Side-chain replacements in a minibinder against integration host factor subunit beta

The target is integration host factor subunit beta from Bradyrhizobium.

Target sequence: MIRSELVARIACRNSRLYQHDVENIVSTILGEIVAALERGDRVELRGFGIFSTKQRQARMNKNPRTGKLTRVDGKRFPHFKASKEMHGRLNATQDWKASSLPRRQSKGGVGAV

Starting minibinder: SEEEGLTEEERYKKEAEKVLDEAVETGELKDFLKAGVDWLREEGREEPAELVQGIVKLIEKEEAAAASS

Co-folded model of the target and the binder:
Amino acid sequence: MIRSELVARIACRNSRLYQHDVENIVSTILGEIVAALERGDRVELRGFGIFSTKQRQARMNKNPRTGKLTRVDGKRFPHFKASKEMHGRLNATQDWKASSLPRRQSKGGVGAV
Amino acid sequence: SEEEGLTEEERYKKEAEKVLDEAVETGELKDFLKAGVDWLREEGREEPAELVQGIVKLIEKEEAAAASS
């Protein structure tokens, strides 16, 4: 997804937020998460989930230029595990068929201010 | 194989953006940001934490207005 499209979507859903505020949030929080992952730290977002890294083994690749085998260092990959609390909220959205919360109401008839 | 074409930084950015986008789609942006504020403060990142907290307050105002309508 294009970052500007993500920013526009956030601003659309949060009418009190100026676009520069949304850009600042996205830049700030994502940059901090990435920096932590680059350090090899976990990012625990309590009640939401945990970012972490996973290591893949080093391996041998054939160098296409020389035809020689080259050692490729292991790679780190990001992993996000949603919390039990976040799963509960997502499931509550799915459970609204049998529970108290309807899906979004009449799609803009209510929020027209 | 697509991950082999990305730098480490790009992989981390994609994952973080994916999670943030999902939070927006499910209406969990506030929860994401509140948890981020707590995490940043635990990391000693007070200035970023205050920036994000200010936005959380704006979202809470919007939610309170919607709930009363």

All structures and changes in binding here come from computation, not experiment.

The first design changes binder glutamate 42 to aspartate, and predicted binding is about the same. Glu42 only grazes target Arg46, and the shorter aspartate has no consistent partner, so there seems little to lose. The parent sequence stays.

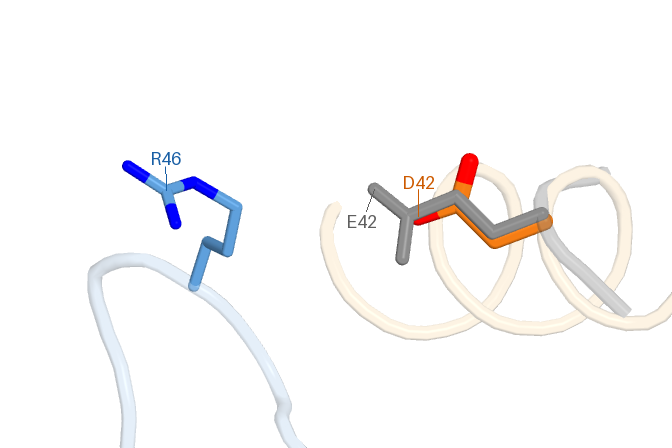
Glutamate 42 to aspartate near target Arg46, with the old side chain gray, the new one orange and target residues blue. In every panel, a dashed line is a polar contact in that particular model; only those that persist from model to model count as bonds in the text.

Changing tryptophan 39 to tyrosine, leucine 58 to isoleucine and glutamate 62 to arginine leaves predicted affinity similar. Trp39 covers target Glu32, Ile33, Ala36 and Val43, while the smaller tyrosine keeps only Val43. Position 58 still meets target Leu17, and Arg62 hydrogen bonds to target Asn14. Losses and gains may cancel, and nothing is kept.

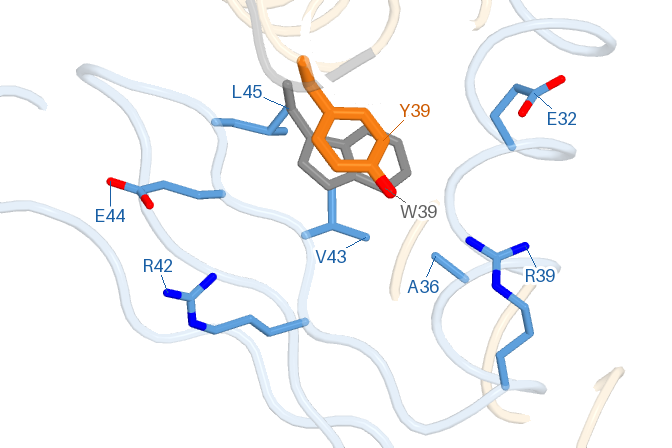
Tryptophan 39 to tyrosine beside target Glu32, Ala36 and Val43.

With tyrosine 12 to isoleucine, valine 19 to leucine and isoleucine 59 to histidine, predicted binding is weaker. Tyr12, in the first helix, touches seven target residues and hydrogen bonds to Arg76; isoleucine retains only Val34, Leu37 and Pro78. That is the likeliest cause, though it is not isolated, since Leu19 still meets target Phe51 and Phe80, and His59 adds a hydrogen bond to target Asn14. The parent sequence stands.

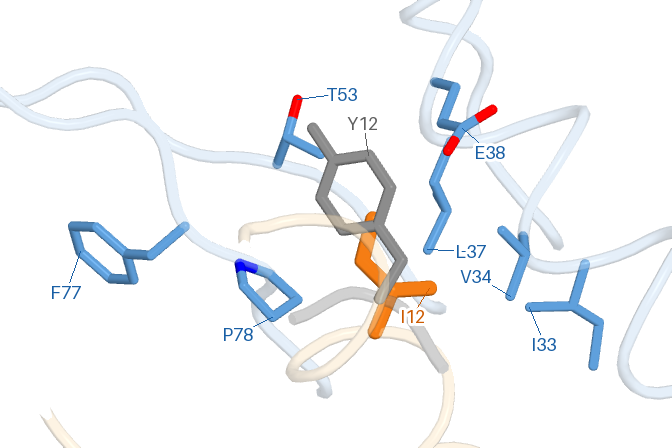
Tyrosine 12 to isoleucine among target Val34, Leu37, Phe77 and Pro78.

Aspartate 31 to glutamate, in the second helix, makes no appreciable difference to predicted binding. Both acids rest against target Phe48, and the extra methylene finds no new partner. Aspartate stays.

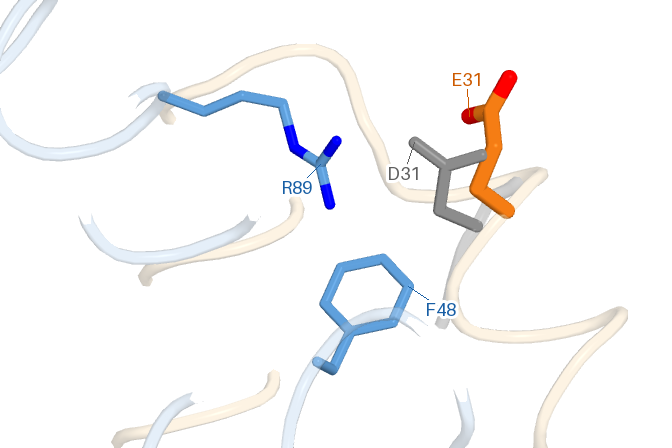
Aspartate 31 to glutamate near target Phe48 and Arg89.

Combining leucine 33 to glutamine, glutamate 62 to leucine and alanine 65 to leucine gives a far poorer predicted binder, which is discarded. It cannot be placed reliably on the target, so its contacts are unknown. Glutamine puts a polar group where Leu33 met target Ile25, and the leucines add grease to a loosely engaged stretch of the third helix; either could hurt.

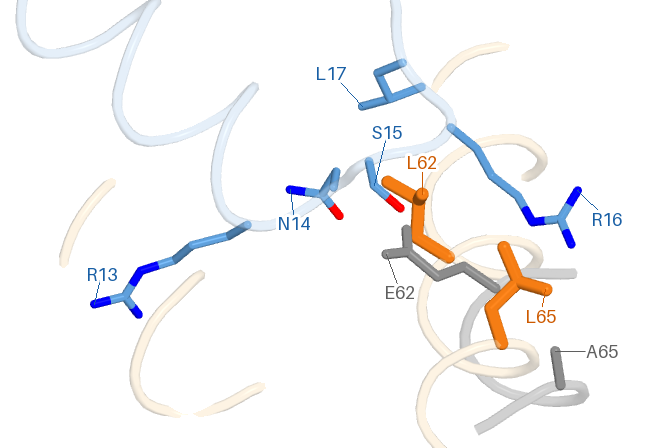
Glutamate 62 to leucine and alanine 65 to leucine, laid onto the earlier design's pose near target Arg13 and Arg16.

Valine 19 to phenylalanine, tryptophan 39 to tyrosine and glutamate 42 to tyrosine together are predicted to weaken binding greatly. Again no trustworthy pose emerges, and the design is dropped. Tyr39 was tolerated earlier, so suspicion falls on the other two, perhaps a bulky ring where Val19 fits against target Phe51 and Phe80.

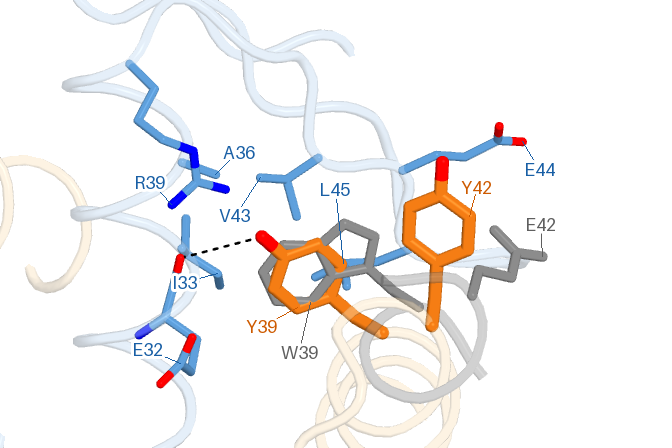
Tryptophan 39 to tyrosine and glutamate 42 to tyrosine near target Ala36, Arg39 and Val43.

For glutamate 62 to isoleucine alone, predicted affinity is much lower. Glu62 only brushes target Arg13, Ser15 and Arg16, but the binder now docks differently, with Ile62 against target Phe80 and Leu90. A hydrophobic residue here may encourage a competing arrangement. Glutamate stays.

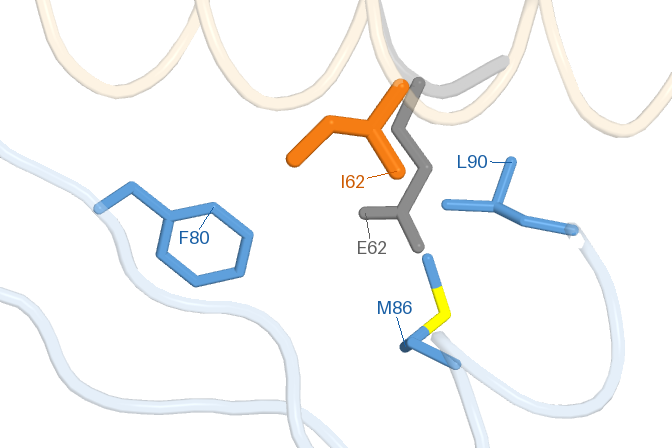
Glutamate 62 to isoleucine beside target Phe80, Met86 and Leu90, with the old binder laid onto the new pose.

Next come glutamate 3 to tryptophan, aspartate 31 to tryptophan and isoleucine 55 to leucine, and predicted binding is stronger. Position 3, previously an unengaged loop residue, now lies against target Phe77 and Pro78. Trp31 trades target Phe48 for Arg89, and Leu55 keeps target Ile25 while leaving Asp21. The broad indole rings plausibly bury more surface, but the credit cannot be divided. This becomes the parent sequence.

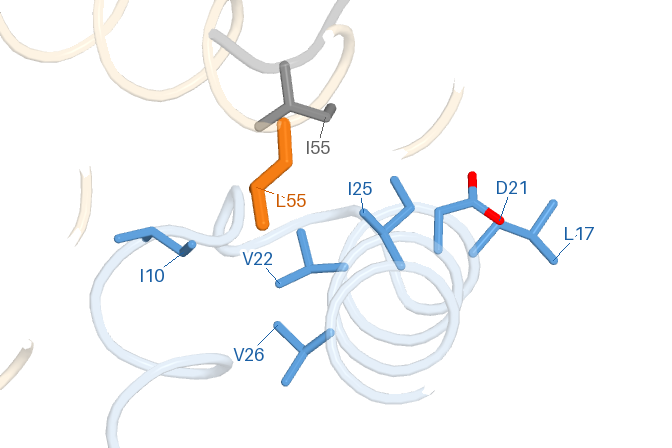
Isoleucine 55 to leucine near target Asp21 and Ile25.

Glutamate 9 to lysine with leucine 20 to phenylalanine yields a better predicted binder. Glu9 sat close to target Glu38, a like charge; lysine removes that repulsion and lies along Val34 and Glu38. Phe20 keeps the contact with target Leu30 and extends to Val26. Either could help, and both join the parent sequence.

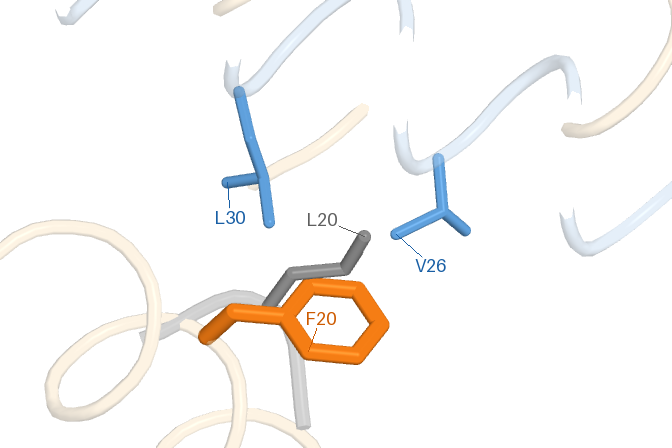
Leucine 20 to phenylalanine beside target Val26 and Leu30.

After glutamate 15 to glutamine and lysine 61 to glutamate, predicted affinity is essentially unchanged. Gln15 meets target Phe51 and Pro78 just as glutamate does, suggesting that shape matters more than charge there. Neither residue at 61 engages the target consistently. The parent sequence is retained.

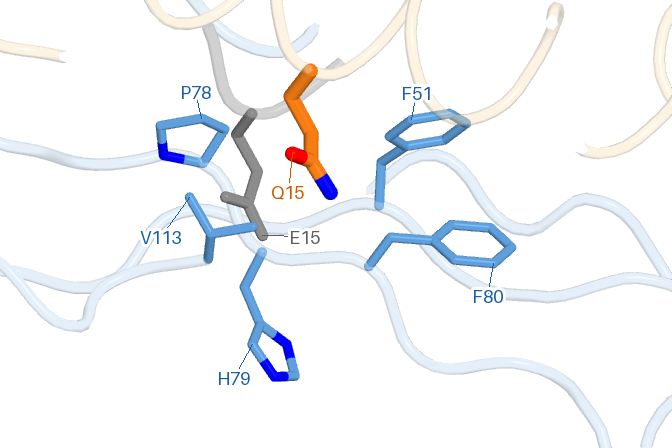
Glutamate 15 to glutamine beside target Phe51 and Pro78.

Pairing glutamate 17 to methionine with valine 19 to phenylalanine is predicted to weaken binding. Met17 makes firmer contact with target Leu30. Phe19 meets the same target rings as valine, Phe48, Phe51 and Phe80, but binder Ala23 loses Phe48. The larger side chain may wedge the first helix outward. Neither replacement is kept.

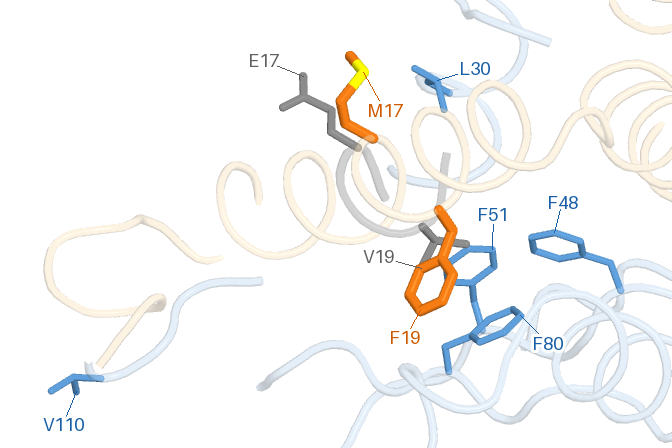
Valine 19 to phenylalanine and glutamate 17 to methionine near target Leu30, Phe48, Phe51 and Phe80.

When isoleucine 59 goes to valine, predicted affinity is higher. The local contacts hardly explain it: isoleucine has no consistent partner, and valine only skims target Leu6 and Ile10. Elsewhere, binder Val24 gains target Ile2 and Leu6, and binder Phe32 gains Phe51, so the smaller residue may let the helices settle more closely. Val59 enters the parent sequence.

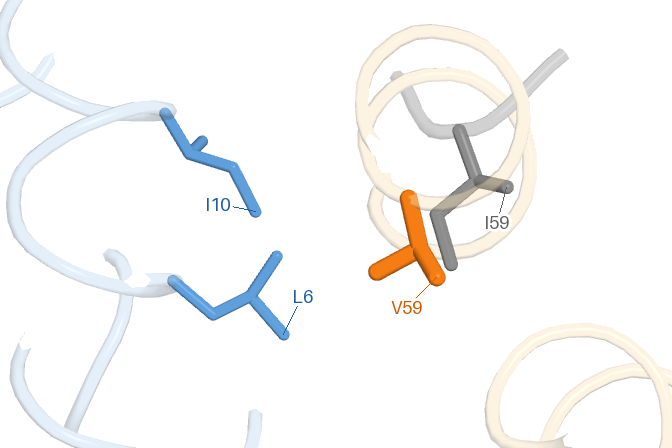
Isoleucine 59 to valine near target Leu6 and Ile10.

Glutamate 8 to proline, lysine 9 to glutamate and tryptophan 31 to aspartate make a poorer predicted binder. Pro8 loses the salt bridge to target Arg76, and binder Arg11 and Tyr12 lose their hydrogen bonds to that residue. Glu9 restores the repulsion with target Glu38. Asp31 forms a salt bridge with target Arg89, apparently too little compensation. All three are set aside.

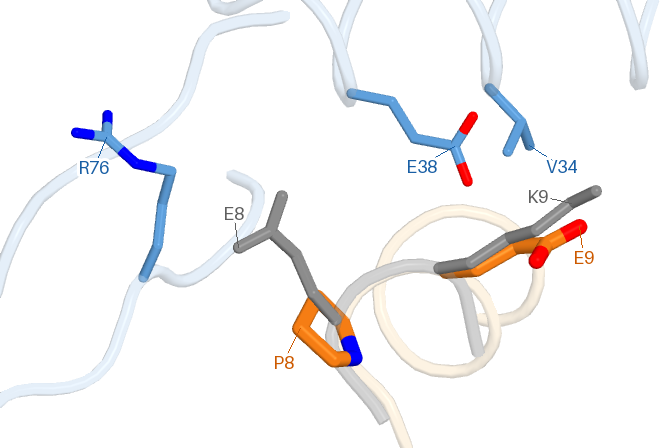
Lysine 9 to glutamate and glutamate 8 to proline near target Val34, Glu38 and Arg76.

With threonine 7 to serine and valine 19 to isoleucine, predicted binding holds level. Loop position 7 stays off the target, and Ile19 touches the same three target phenylalanines as valine. There seems to be room for one more carbon, without benefit, and the parent sequence remains.

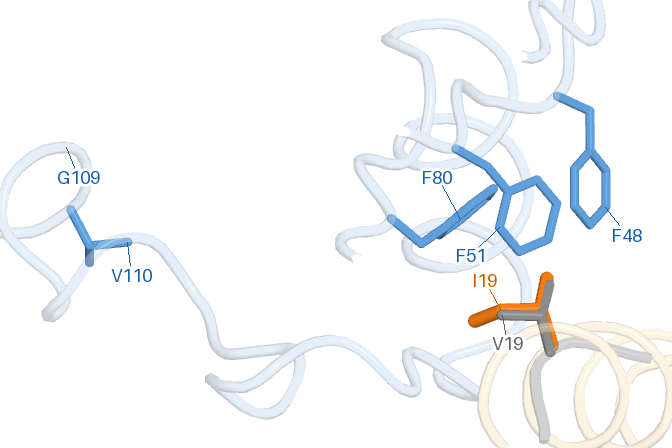
Valine 19 to isoleucine among target Phe48, Phe51 and Phe80.

Lysine 13 to tyrosine, valine 19 to phenylalanine and threonine 26 to phenylalanine leave predicted affinity far lower. Tyr13 gains contact with target Leu30 and Val34, but Phe19 loses Phe48, and position 26 swaps target Trp96 for Leu90. Binder Phe32 also loses target Ile33 and Phe51. Crowding is plausible: every design with Phe19 has fared worse, though it never appears alone. Nothing carries forward.

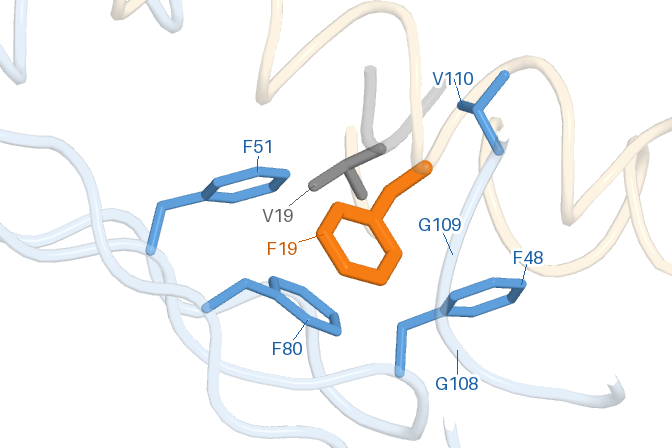
Valine 19 to phenylalanine near target Phe48, Phe51 and Phe80.

For glycine 36 to isoleucine plus valine 59 to alanine, predicted binding is weaker. Ile36 presses against target Ile29, Ile33 and Leu45, yet binder Phe32 loses Ile33 and binder Phe20 loses Leu30, so the added bulk may displace existing packing. Ala59 also gives up valine's light contacts. The parent sequence is unchanged.

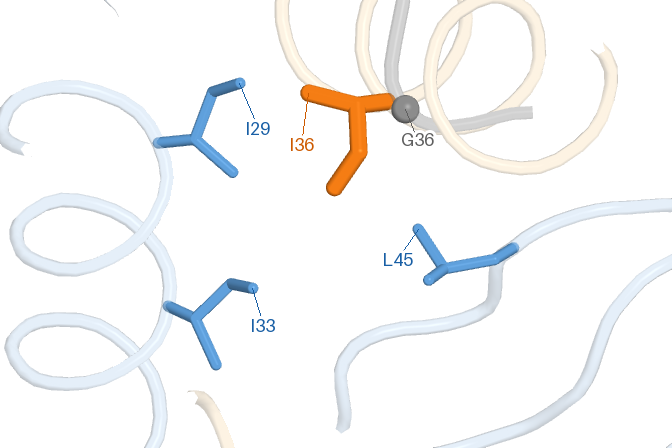
Glycine 36 to isoleucine beside target Ile29, Ile33 and Leu45.

Glutamate 17 to tryptophan, glutamate 28 to isoleucine and glutamate 62 to leucine produce a much poorer predicted binder. The pose changes, putting Trp17 against target Leu45 and Leu62 against target Leu90. The salt bridges from Glu28 to target Arg89 and from Glu62 to target Arg13 disappear. This echoes the isoleucine result at 62, although the other replacements may contribute. None is kept.

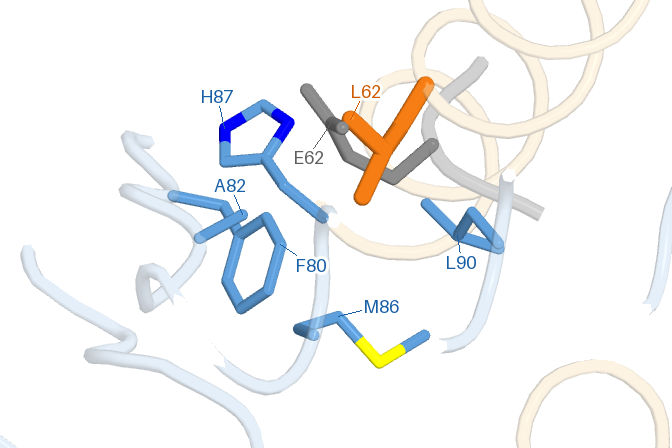
Glutamate 62 to leucine near target Phe80, Met86 and Leu90, with the old binder laid onto the new pose.

The best design overall carries Trp3, Lys9, Phe20, Trp31, Leu55 and Val59. Its predicted binding is far stronger than the starting minibinder's, and its interface is modelled with confidence.

Final sequence: SEWEGLTEKERYKKEAEKVFDEAVETGELKWFLKAGVDWLREEGREEPAELVQGLVKLVEKEEAAAASS

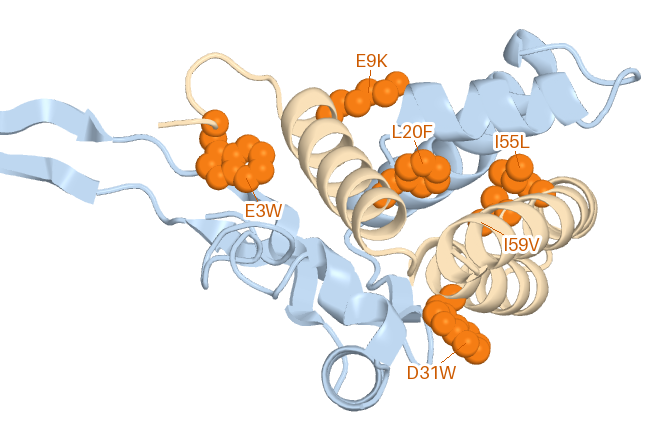
The whole final complex, with the target pale blue, the binder pale orange and side chains that differ from the start as orange spheres.

The predictions favor a hydrophobic interface centered on the binder's first two helices. Tyr12 spans target Val34, Leu37 and Arg76 through Pro78, while Phe32 and Trp39 cover target Ile33 and Leu45, although tyrosine at 39 is tolerated in one combination. Position 19 suits a compact branched residue, valine or isoleucine, against the target's phenylalanines. Aromatics at 3, 20 and 31 and leucine at 55 arrive in favorable combinations, whereas valine at 59 helps on its own.

Around that core, the predictions favor complementary charges: acids at binder positions 8, 28 and 62 facing target Arg76, Arg89 and Arg13, and lysine at 9 beside target Glu38. The clearest thing to avoid is a hydrophobic residue at 62, where arginine is tolerated but isoleucine and leucine accompany altered or unreliable poses. Phenylalanine at 19, isoleucine at 12 or 36 and proline at 8 also look unfavorable, though each appears only alongside other replacements.